# Mutations in a nanobody against a bacterial plasmid maintenance system killer protein

A tryptophan on a helix, flanked by aspartates, was the most distinctive residue at the site where this nanobody (VHH) met its target, a bacterial plasmid maintenance system killer protein. Binding was never measured, and every structure and outcome described here was a computed prediction.

Target sequence: MSDNWIVKYHFSNKKLEQLYTTGSNKKYRLDKNIIQDFIWLVDVIDAAKDIHDFWNQPALNFKKLEGLKKRYSFRINRKYRLEVDIDWENEEQTIGIVGIDEISKHYQ

Starting nanobody: QLQLVESGGGLVQAGGSMRLSCAASGSIVLYIMGWHRQAPGKQRELVAAIGNKRTIYDDSVKGRFTISRDNTKNTVYLQMNSLKVEDTAVYYCARQNLPGGDYEYWGQGTQVTVSS

Co-folded model of the target and the binder:
């Protein structure tokens, strides 16, 4: 059972899907290195076995966004974060489906 | 603390092949791993990097070098083919924090010398 559970993902934002698959999209006029960091972050999400993989990586700065249901973010760099929705499959919130939704600027 | 230990370096004739290994004392699964090199009198430069699904190569090594990883052994490899004298350097394994992060952990290096 546990060895078959993987954090899964999809793109709820087609423009981010294009950015990931092609390396460019007109909405996201970001430096090449930031786009590369986004792409590799999606690969990290794809590789995770459960949410502890995210919490245990300080560089990811994985956070639940206060006041929003099921909304989380990861750090891309000092200016940008990746926002996702997570549909949890278990009560412990360790296995779920990550919907990749938006690149946003840091809140603070 | 994470330790990275490189091995496999040595002397090889131009045109030859060599495989470098980097053993990590902890998990590399969610990290970008990289091989860097430093030739005498030059700055350290990226040779290749590998995430979970992707690789990046310096233009000078494309088609000749292949980076790979075995997450179950916490090991990264660099297969170097068609070696040139200009590939002579100390090769360092490194782990990069994600995303856009600094390299926080470096190995001690292994010498690769390519003779003509």
């Amino acid at each position: 059972m546990s060895d078959n559970w993987i954090v899964k993902y999809h793109f709820s934002n087609k423009k981010l899907e294009q950015l990931y698959t092609t390396g460019s999209n007109k909405k996201y006029r970001l430096d090449k290195n930031i786009i590369q960091d986004f792409i590799w972050l999606v690969d990290v999400i794809d590789a995770a076995k459960d949410i502890h993989d995210f919490w245990n990586q300080p560089a990811l700065n994985f956070k639940k966004l206060e006041g929003l249901k099921k909304r989380y973010s990861f750090r891309i760099n000092r200016k940008y974060r990746l926002e996702v929705d997570i549909d949890w499959e278990n009560e412990e919130q360790t296995i779920g489906i990550v919907g990749i939704d938006e690149i946003s600027k840091h809140y603070q | 603390q994470l330790q990275l230990v490189e091995s496999g370096g040595g002397l090889v004739q131009a045109g030859g092949s060599m495989r470098l290994s980097c053993a990590a004392s902890g998990s590399i699964v969610l990290y970008i791993m990289g091989w860097h090199r430093q030739a005498p009198g030059k700055q350290r430069e990226l040779v290749a990097a590998i995430g979970n699904k992707r690789t990046i190569y310096d233009d000078s090594v494309k088609g000749r070098f292949t980076i790979s990883r075995d997450n179950t052994k916490n090991t990264v490899y660099l297969q170097m083919n068609s070696l040139k004298v200009e590939d002579t350097a100390v090769y360092y394994c490194a782990r990069q924090n994600l995303p856009g992060g600094d390299y926080e952990y470096w190995g001690q290096g292994t010498q690769v010398t390519v003779s003509s």

Numbering is sequential along each chain and follows no antibody scheme. In the starting model, the binder's Ile32, Ala49, Arg54 and Ile56 surrounded that tryptophan, Trp40, while CDR3 lay against target Asp37.

## L30H and R54M

Binder Leu30, in CDR1, rested against target Val44, Ala47, Asp53 and Gln57. Binder Arg54, in CDR2, hydrogen-bonded to target Tyr20, touched Ile39 and Trp40, and formed a salt bridge with Asp43. L30H and R54M left the nanobody a weaker predicted binder. The mutant could not be placed reliably on the target, so no contacts explained the result.

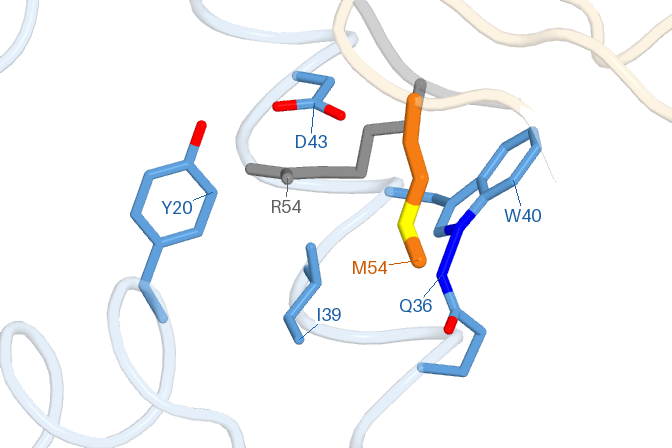
R54M near target Tyr20, Trp40 and Asp43, with the mutant laid onto the earlier pose (old side chain gray, new one orange, target residues blue). The close-ups each come from a single predicted structure, whose polar contacts are dashed; only those that persist from model to model count as bonds in the text.

## R54Y and P99L

This mutant replaced the same arginine along with CDR3's Pro99, which lay against target Asp37. Computationally, it bound comparably to the running best and was not kept. Binder Tyr54 gave up the salt bridge but hydrogen-bonded to target Gln36 and still covered Ile39 and Trp40, while binder Leu99 only grazed the target. New CDR2 backbone hydrogen bonds to target Asp43 may have offset the losses.

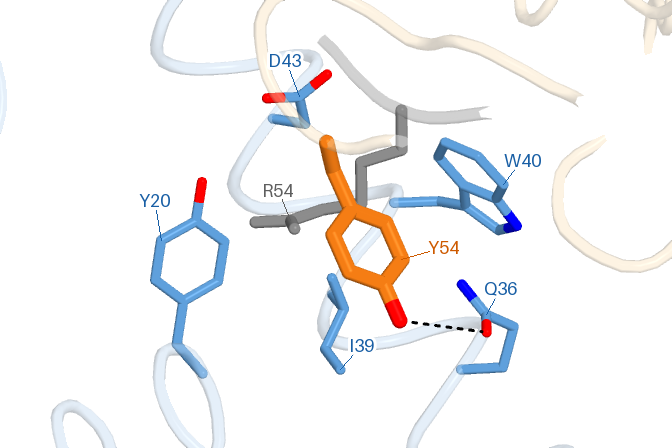
R54Y among target Tyr20, Gln36, Ile39, Trp40 and Asp43.

## G100Y

Gly100, in CDR3, made a backbone hydrogen bond to target Asp37. Swapping in tyrosine was predicted to give a far stronger binder, and this mutant became the running best. Tyr100 kept the bond and laid its ring against target Asn33 and Gln36. The pose shifted, bringing binder Leu98 onto target Asp37 and Trp40, and binder Lys53 into a salt bridge with target Asp43. The ring probably helped by covering helix surface that glycine could not reach.

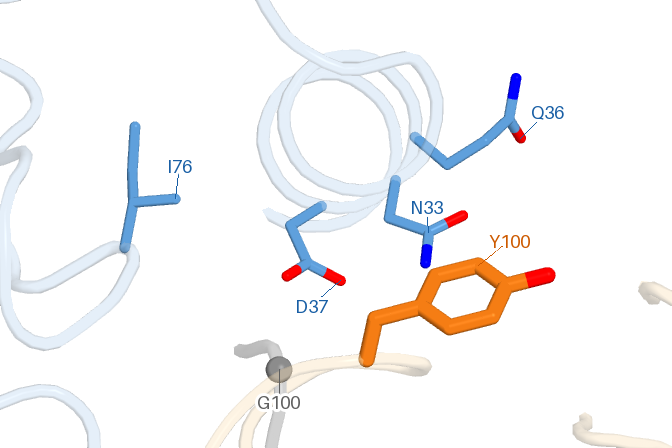
G100Y beside target Asn33, Gln36 and Asp37.

## N52S, G101L and E104L

CDR2's Asn52 touched target Ala47. In CDR3, Gly101 made a backbone hydrogen bond to target Asp37, and Glu104 bonded to the backbone of target Ala59. The three mutations left a far weaker predicted binder. Ser52 made only faint contact, Leu101 lay against target Asn77 instead, and Leu104 found no stable partner. Losing two hydrogen bonds may have loosened CDR3, though no mutation could be blamed alone.

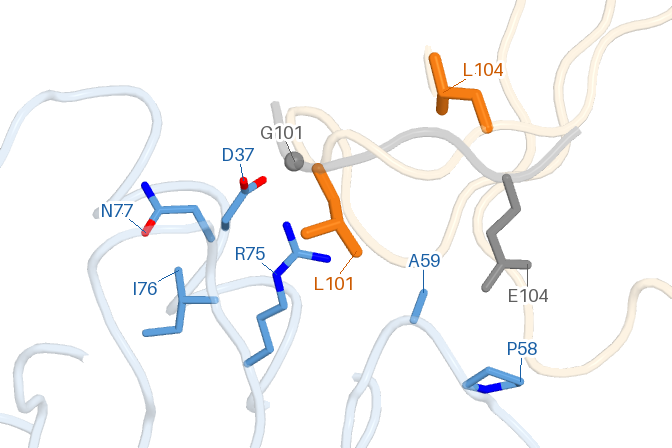
G101L and E104L with target Asp37, Ala59 and Asn77.

## I50V and Y100R

CDR2's Ile50 only brushed target Trp40, whereas binder Tyr100 covered target Asn33 and Gln36. Computationally, the binder carrying I50V and Y100R bound very unfavorably compared with the running best. Val50 remained peripheral, and Arg100 hydrogen-bonded to target Asn33 but lost the backbone bond to Asp37. Binder Ala49 and Leu98 also came off the tryptophan, suggesting a poorer fit across the helix.

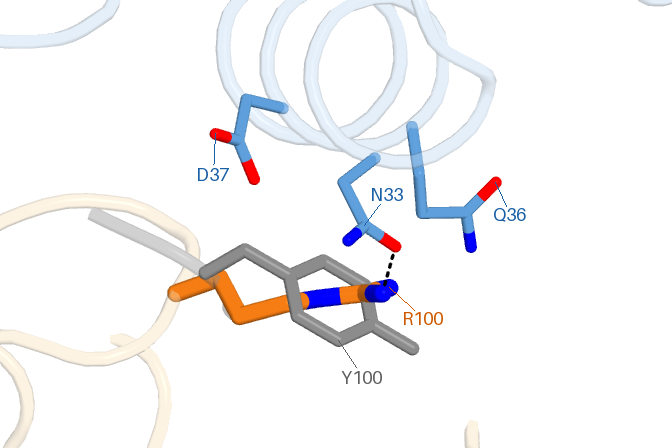
Y100R next to target Asn33, Gln36 and Asp37.

## I56L and D102E

CDR2's Ile56 sat against target Gln36 and Trp40, and CDR3's Asp102 formed a salt bridge with target Arg75. Swapping in I56L and D102E gave a stronger modelled binder, and both were carried forward. Each new residue kept its predecessor's partners, while binder Gly101 lost its backbone bond to target Asp37. The contacts did not explain the gain, although altered branching or a longer acidic side chain might have eased the fit.

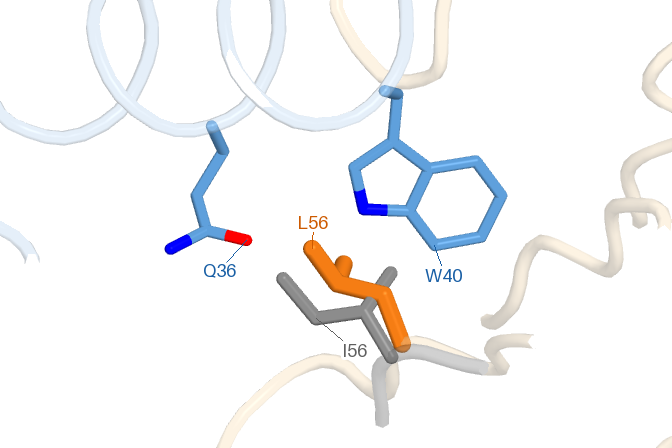
I56L against target Gln36 and Trp40.

## I50L, G51N and L98F

Ile50 and Gly51 of CDR2 skimmed target Trp40, while CDR3's Leu98 nestled among target Asp37, Trp40, Leu41 and Ile76. Mutating all three left the nanobody a weaker binder in the prediction. Leu50 stayed marginal, and Asn51 gained contact with target Trp40 and a hydrogen bond to Asp43. Binder Phe98 no longer touched the tryptophan, so its flat ring may have suited that patch less well, but it was not tested alone.

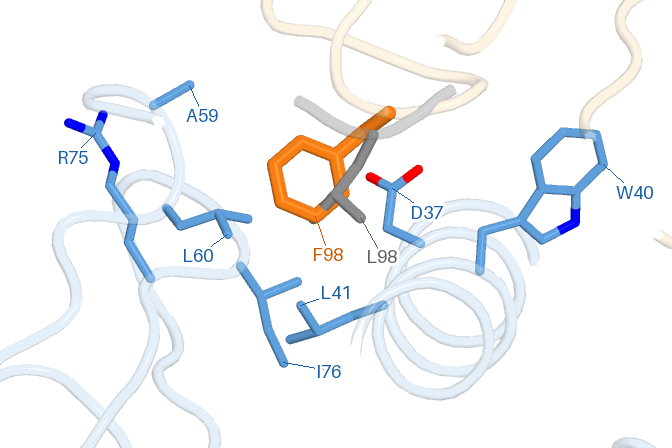
L98F among target Asp37, Trp40, Leu41 and Ile76.

## G51Q and L56H

Binder Gly51 lay at the edge of target Trp40, and binder Leu56 leaned on both that ring and target Gln36. Computationally, the mutant with G51Q and L56H bound much less favorably than the running best. No dependable pose emerged, so crowding of the tryptophan by two polar side chains was only a possible explanation.

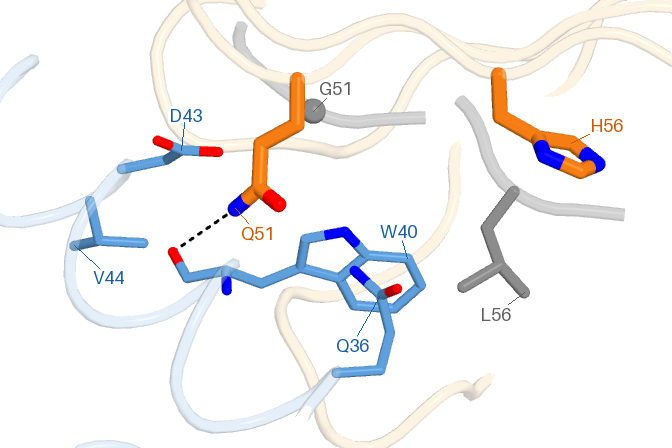
G51Q and L56H with target Gln36, Trp40, Asp43 and Val44.

## L30N and A49M

Binder Leu30 now made only light contact with target Ala47, Asp53 and Gln57, while CDR2's Ala49 sat directly against target Trp40. Swapping in L30N and A49M was predicted to weaken binding greatly. Asn30 kept the same light contacts, but Met49 scarcely met the tryptophan despite its length. This suggested that the space fitted a methyl group better, although L30N could also have contributed.

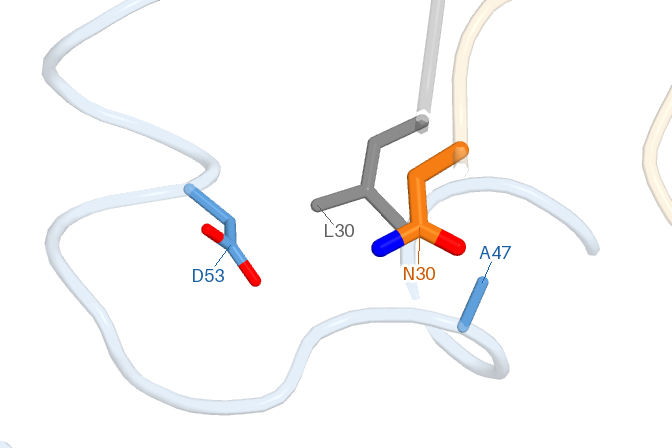
L30N near target Ala47 and Asp53.

## I32L

Ile32, in CDR1, pressed against target Trp40. I32L left the nanobody a weaker predicted binder. Leu32 still reached the tryptophan, but binder Ala49 no longer did. Moving the side chain's branch point apparently disturbed neighboring packing even though size and hydrophobicity were preserved.

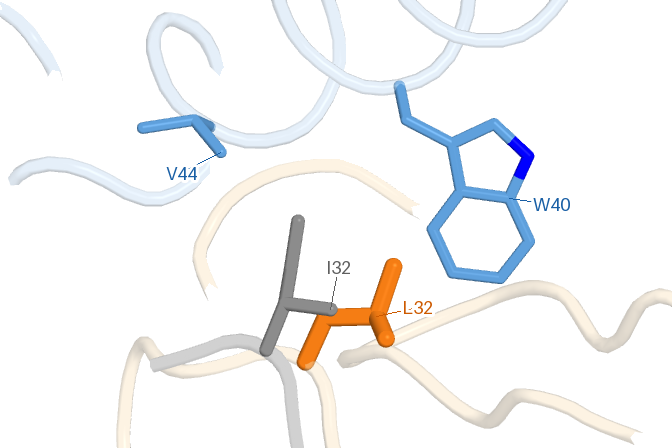
I32L beside target Trp40 and Val44.

## L98V and P99L

Binder Leu98 and Pro99 both touched target Asp37 and Trp40, with the leucine also reaching Leu41 and Ile76. Computationally, the binder carrying L98V and P99L bound far less favorably than the running best. The shorter Val98 retained only a glancing contact with target Asp37. Binder Leu99 met target Gln36, Asp37 and Trp40, but binder Lys53 and Glu102 lost their salt bridges to target Asp43 and Arg75. Uncovering the hydrophobic patch was a plausible cause.

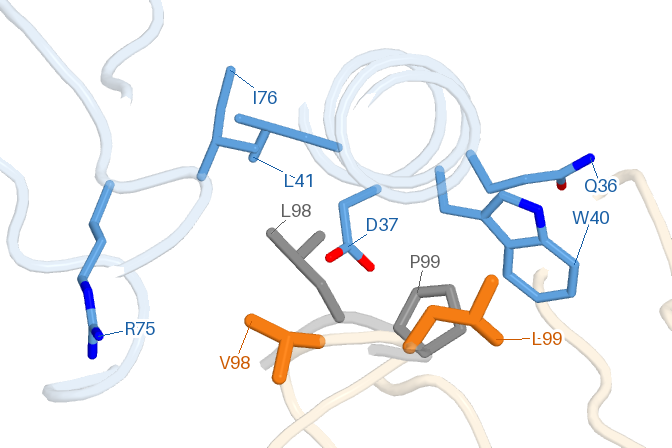
L98V and P99L with target Asp37, Trp40, Leu41 and Ile76.

## G51S

Binder Gly51 had only a marginal contact with target Trp40. Swapping in serine gave an equally good predicted binder, and the running best stayed as it was. Ser51 settled against the tryptophan, so there seemed to be room for a small side chain, with no clear benefit in this design.

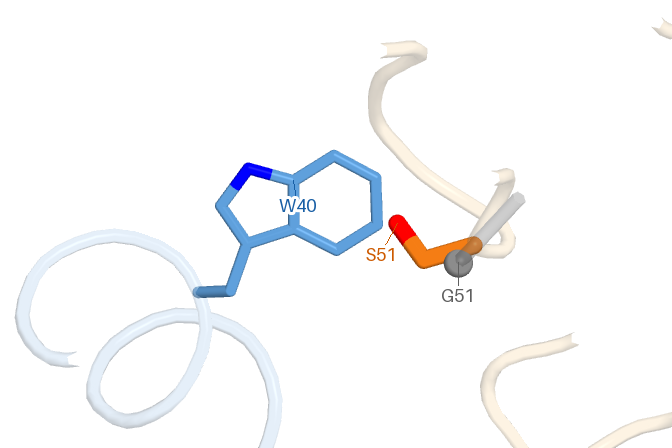
G51S next to target Trp40.

## P99E

Binder Pro99 rested on target Asp37 and Trp40. P99E left the nanobody a much weaker modelled binder. Glu99 instead formed a salt bridge with target Arg75 and touched Asn77, while binder Leu98 parted from target Asp37 and binder Lys53 lost its bridge to target Asp43. The new charge pair may have drawn the loop away from the acidic helix.

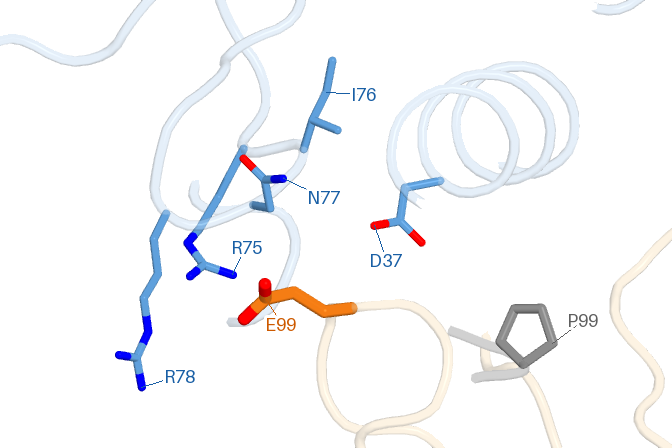
P99E near target Asp37, Arg75 and Asn77, with the old binder laid onto the new pose.

## G101D

Binder Gly101 lay just within reach of target Asp37. Computationally, the G101D mutant bound very unfavorably compared with the running best. Asp101 made no firmer contact, and the pose moved, separating binder Leu56 from target Gln36 and binder Leu98 from target Asp37. Charge repulsion was possible, but the loop may simply have needed glycine's backbone freedom.

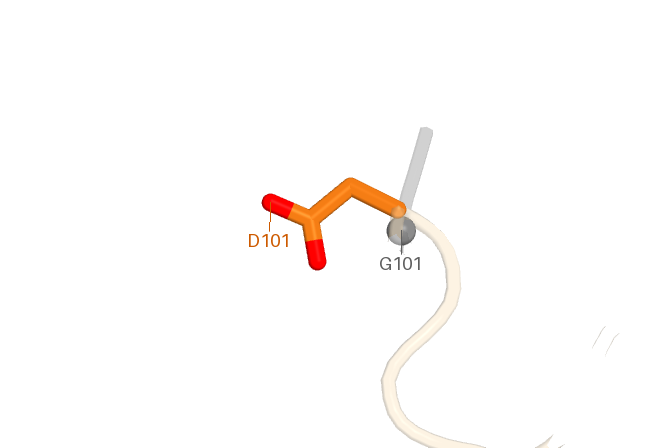
G101D with the old binder laid onto the new pose and no target residue close enough to draw.

## I50P, L56K and G101S

Binder Ile50 and Gly101 grazed target Trp40 and Asp37 respectively, and binder Leu56 covered target Gln36 and Trp40. Swapping in all three mutations was predicted to give a far weaker binder. Its placement was too uncertain to assign contacts. Proline could have distorted CDR2, lysine could have spoiled hydrophobic packing, or serine could have restricted CDR3.

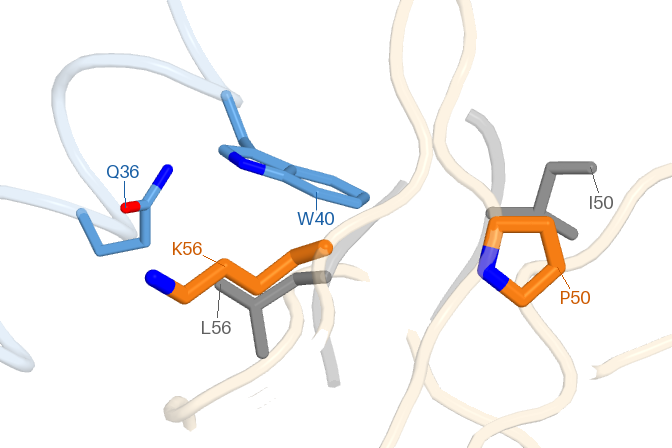
L56K and I50P with target Gln36 and Trp40.

## R54H and N97P

Binder Arg54 paired with target Asp43 and contacted Tyr20, Ile39 and Trp40, while CDR3's Asn97 hydrogen-bonded to the backbone of target Ala59. R54H and N97P left a stronger predicted binder, which became the running best. In a shifted pose, His54 touched all four of the arginine's partners, hydrogen-bonding to target Asp43 and the Tyr20 backbone. Binder Lys53 lost its bridge to that aspartate, and Pro97 had no lasting contact. Proline may have stiffened CDR3 usefully, but the two effects were not separated.

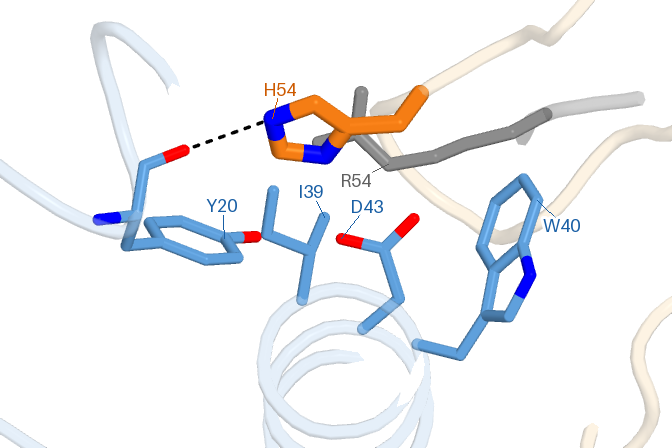
R54H among target Tyr20, Ile39, Trp40 and Asp43.

## G101S

In this running best, binder Gly101 had no consistent contact with the target. Computationally, the binder carrying G101S bound far less favorably. Ser101 brushed target Asp37, and a shift in pose cost binder Asn52 its backbone bond to target Asp43 and took binder Leu30 off target Ala47 and Ala48. Since even a small neutral residue was harmful, glycine probably mattered for loop shape.

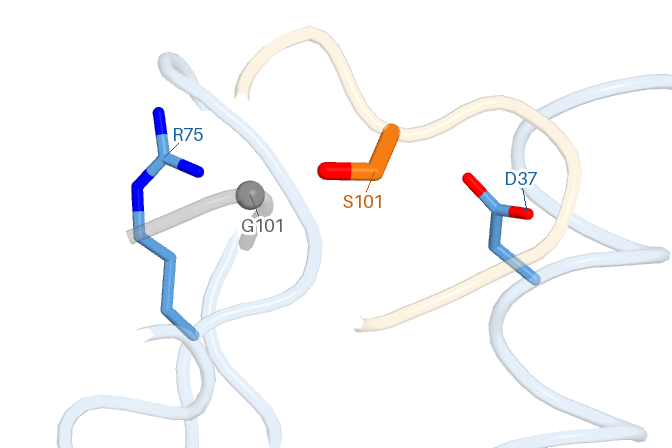
G101S near target Asp37 and Arg75, with the old binder laid onto the new pose.

## G51S, H54R and Y103A

Binder Gly51 skimmed target Trp40 and Asp43, binder His54 bonded to target Tyr20 and Asp43, and CDR3's Tyr103 had no stable target partner. Swapping in G51S, H54R and Y103A gave a stronger computed binder, and all three were kept. The pose shifted, with Ser51 and Arg54 against the tryptophan and both Lys53 and Arg54 forming salt bridges to target Asp43. Binder Ala103 stayed off the interface, and Leu30 lost contacts. The restored charge pairs may have helped, though no mutation was isolated in this background.

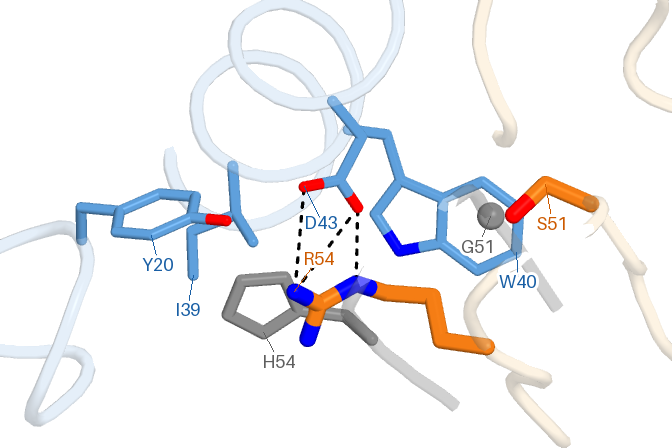
H54R and G51S with target Tyr20, Ile39, Trp40 and Asp43.

## R54H and P97R

Binder Arg54 touched target Trp40 and paired with Asp43, and binder Pro97 now rested on target Ala59. R54H and P97R left the nanobody a far weaker predicted binder. His54 hydrogen-bonded to target Asp43, but both salt bridges to that residue disappeared. Binder Arg97 bonded to the backbone of target Ala59 and came close to the positive Arg75. Because histidine had appeared in an improved mutant, repulsion or lost rigidity at position 97 seemed the likelier cause.

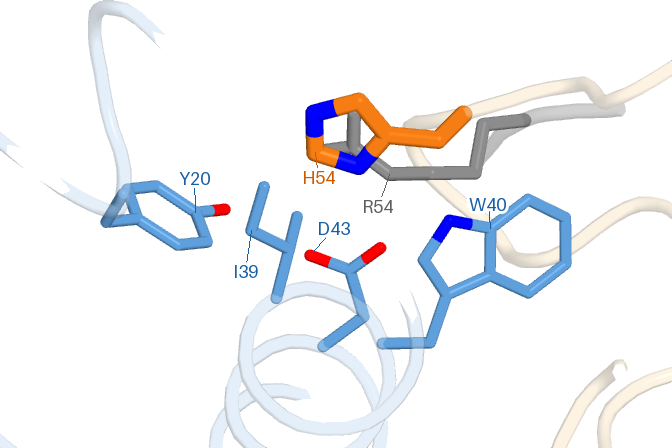
R54H beside target Tyr20, Ile39, Trp40 and Asp43.

## G51S, I56L, N97P, G100Y, D102E and Y103A together

The overall best design differed from the start by these six mutations. It was predicted to bind far better than the starting nanobody, and its interface was modelled with confidence.

Final sequence: QLQLVESGGGLVQAGGSMRLSCAASGSIVLYIMGWHRQAPGKQRELVAAISNKRTLYDDSVKGRFTISRDNTKNTVYLQMNSLKVEDTAVYYCARQPLPYGEAEYWGQGTQVTVSS

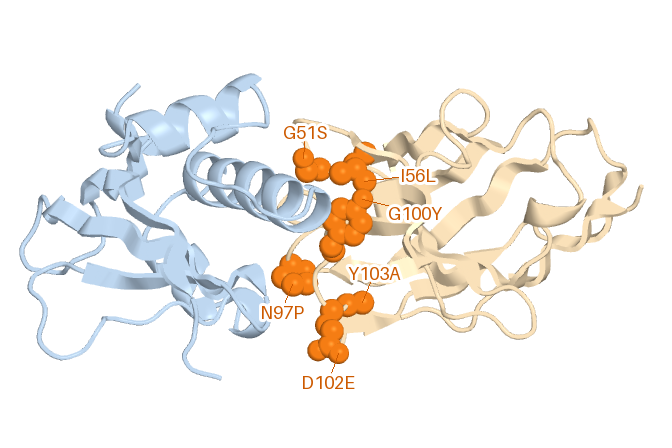
The whole final complex, with the target pale blue, the binder pale orange and side chains that differ from the start shown as orange spheres.

The predictions favored a binder that enclosed target Trp40 with closely fitting side chains: Ile32, small residues at 49 and 51, Leu56, Pro99, and a Leu98 long enough to reach target Leu41 and Ile76. Beside this core, they favored tyrosine at binder position 100, lying along target Asn33, Gln36 and Asp37. Complementary charges lined the rim, with binder Lys53 facing target Asp43 and Asp46, binder Arg54 facing target Asp43, and framework Asp59 facing target Lys32. Binder position 54 also accepted hydrogen-bonding rings in some combinations.

The predictions also favored keeping CDR3's Gly101, despite its lack of steady contact, and the best design paired it with proline at 97. They argued against leucine at 32 and glutamate at 99. With less certainty, because other mutations came along, they also argued against bulk at 49, polar residues at 56, valine or phenylalanine at 98, and arginine at 97 or 100.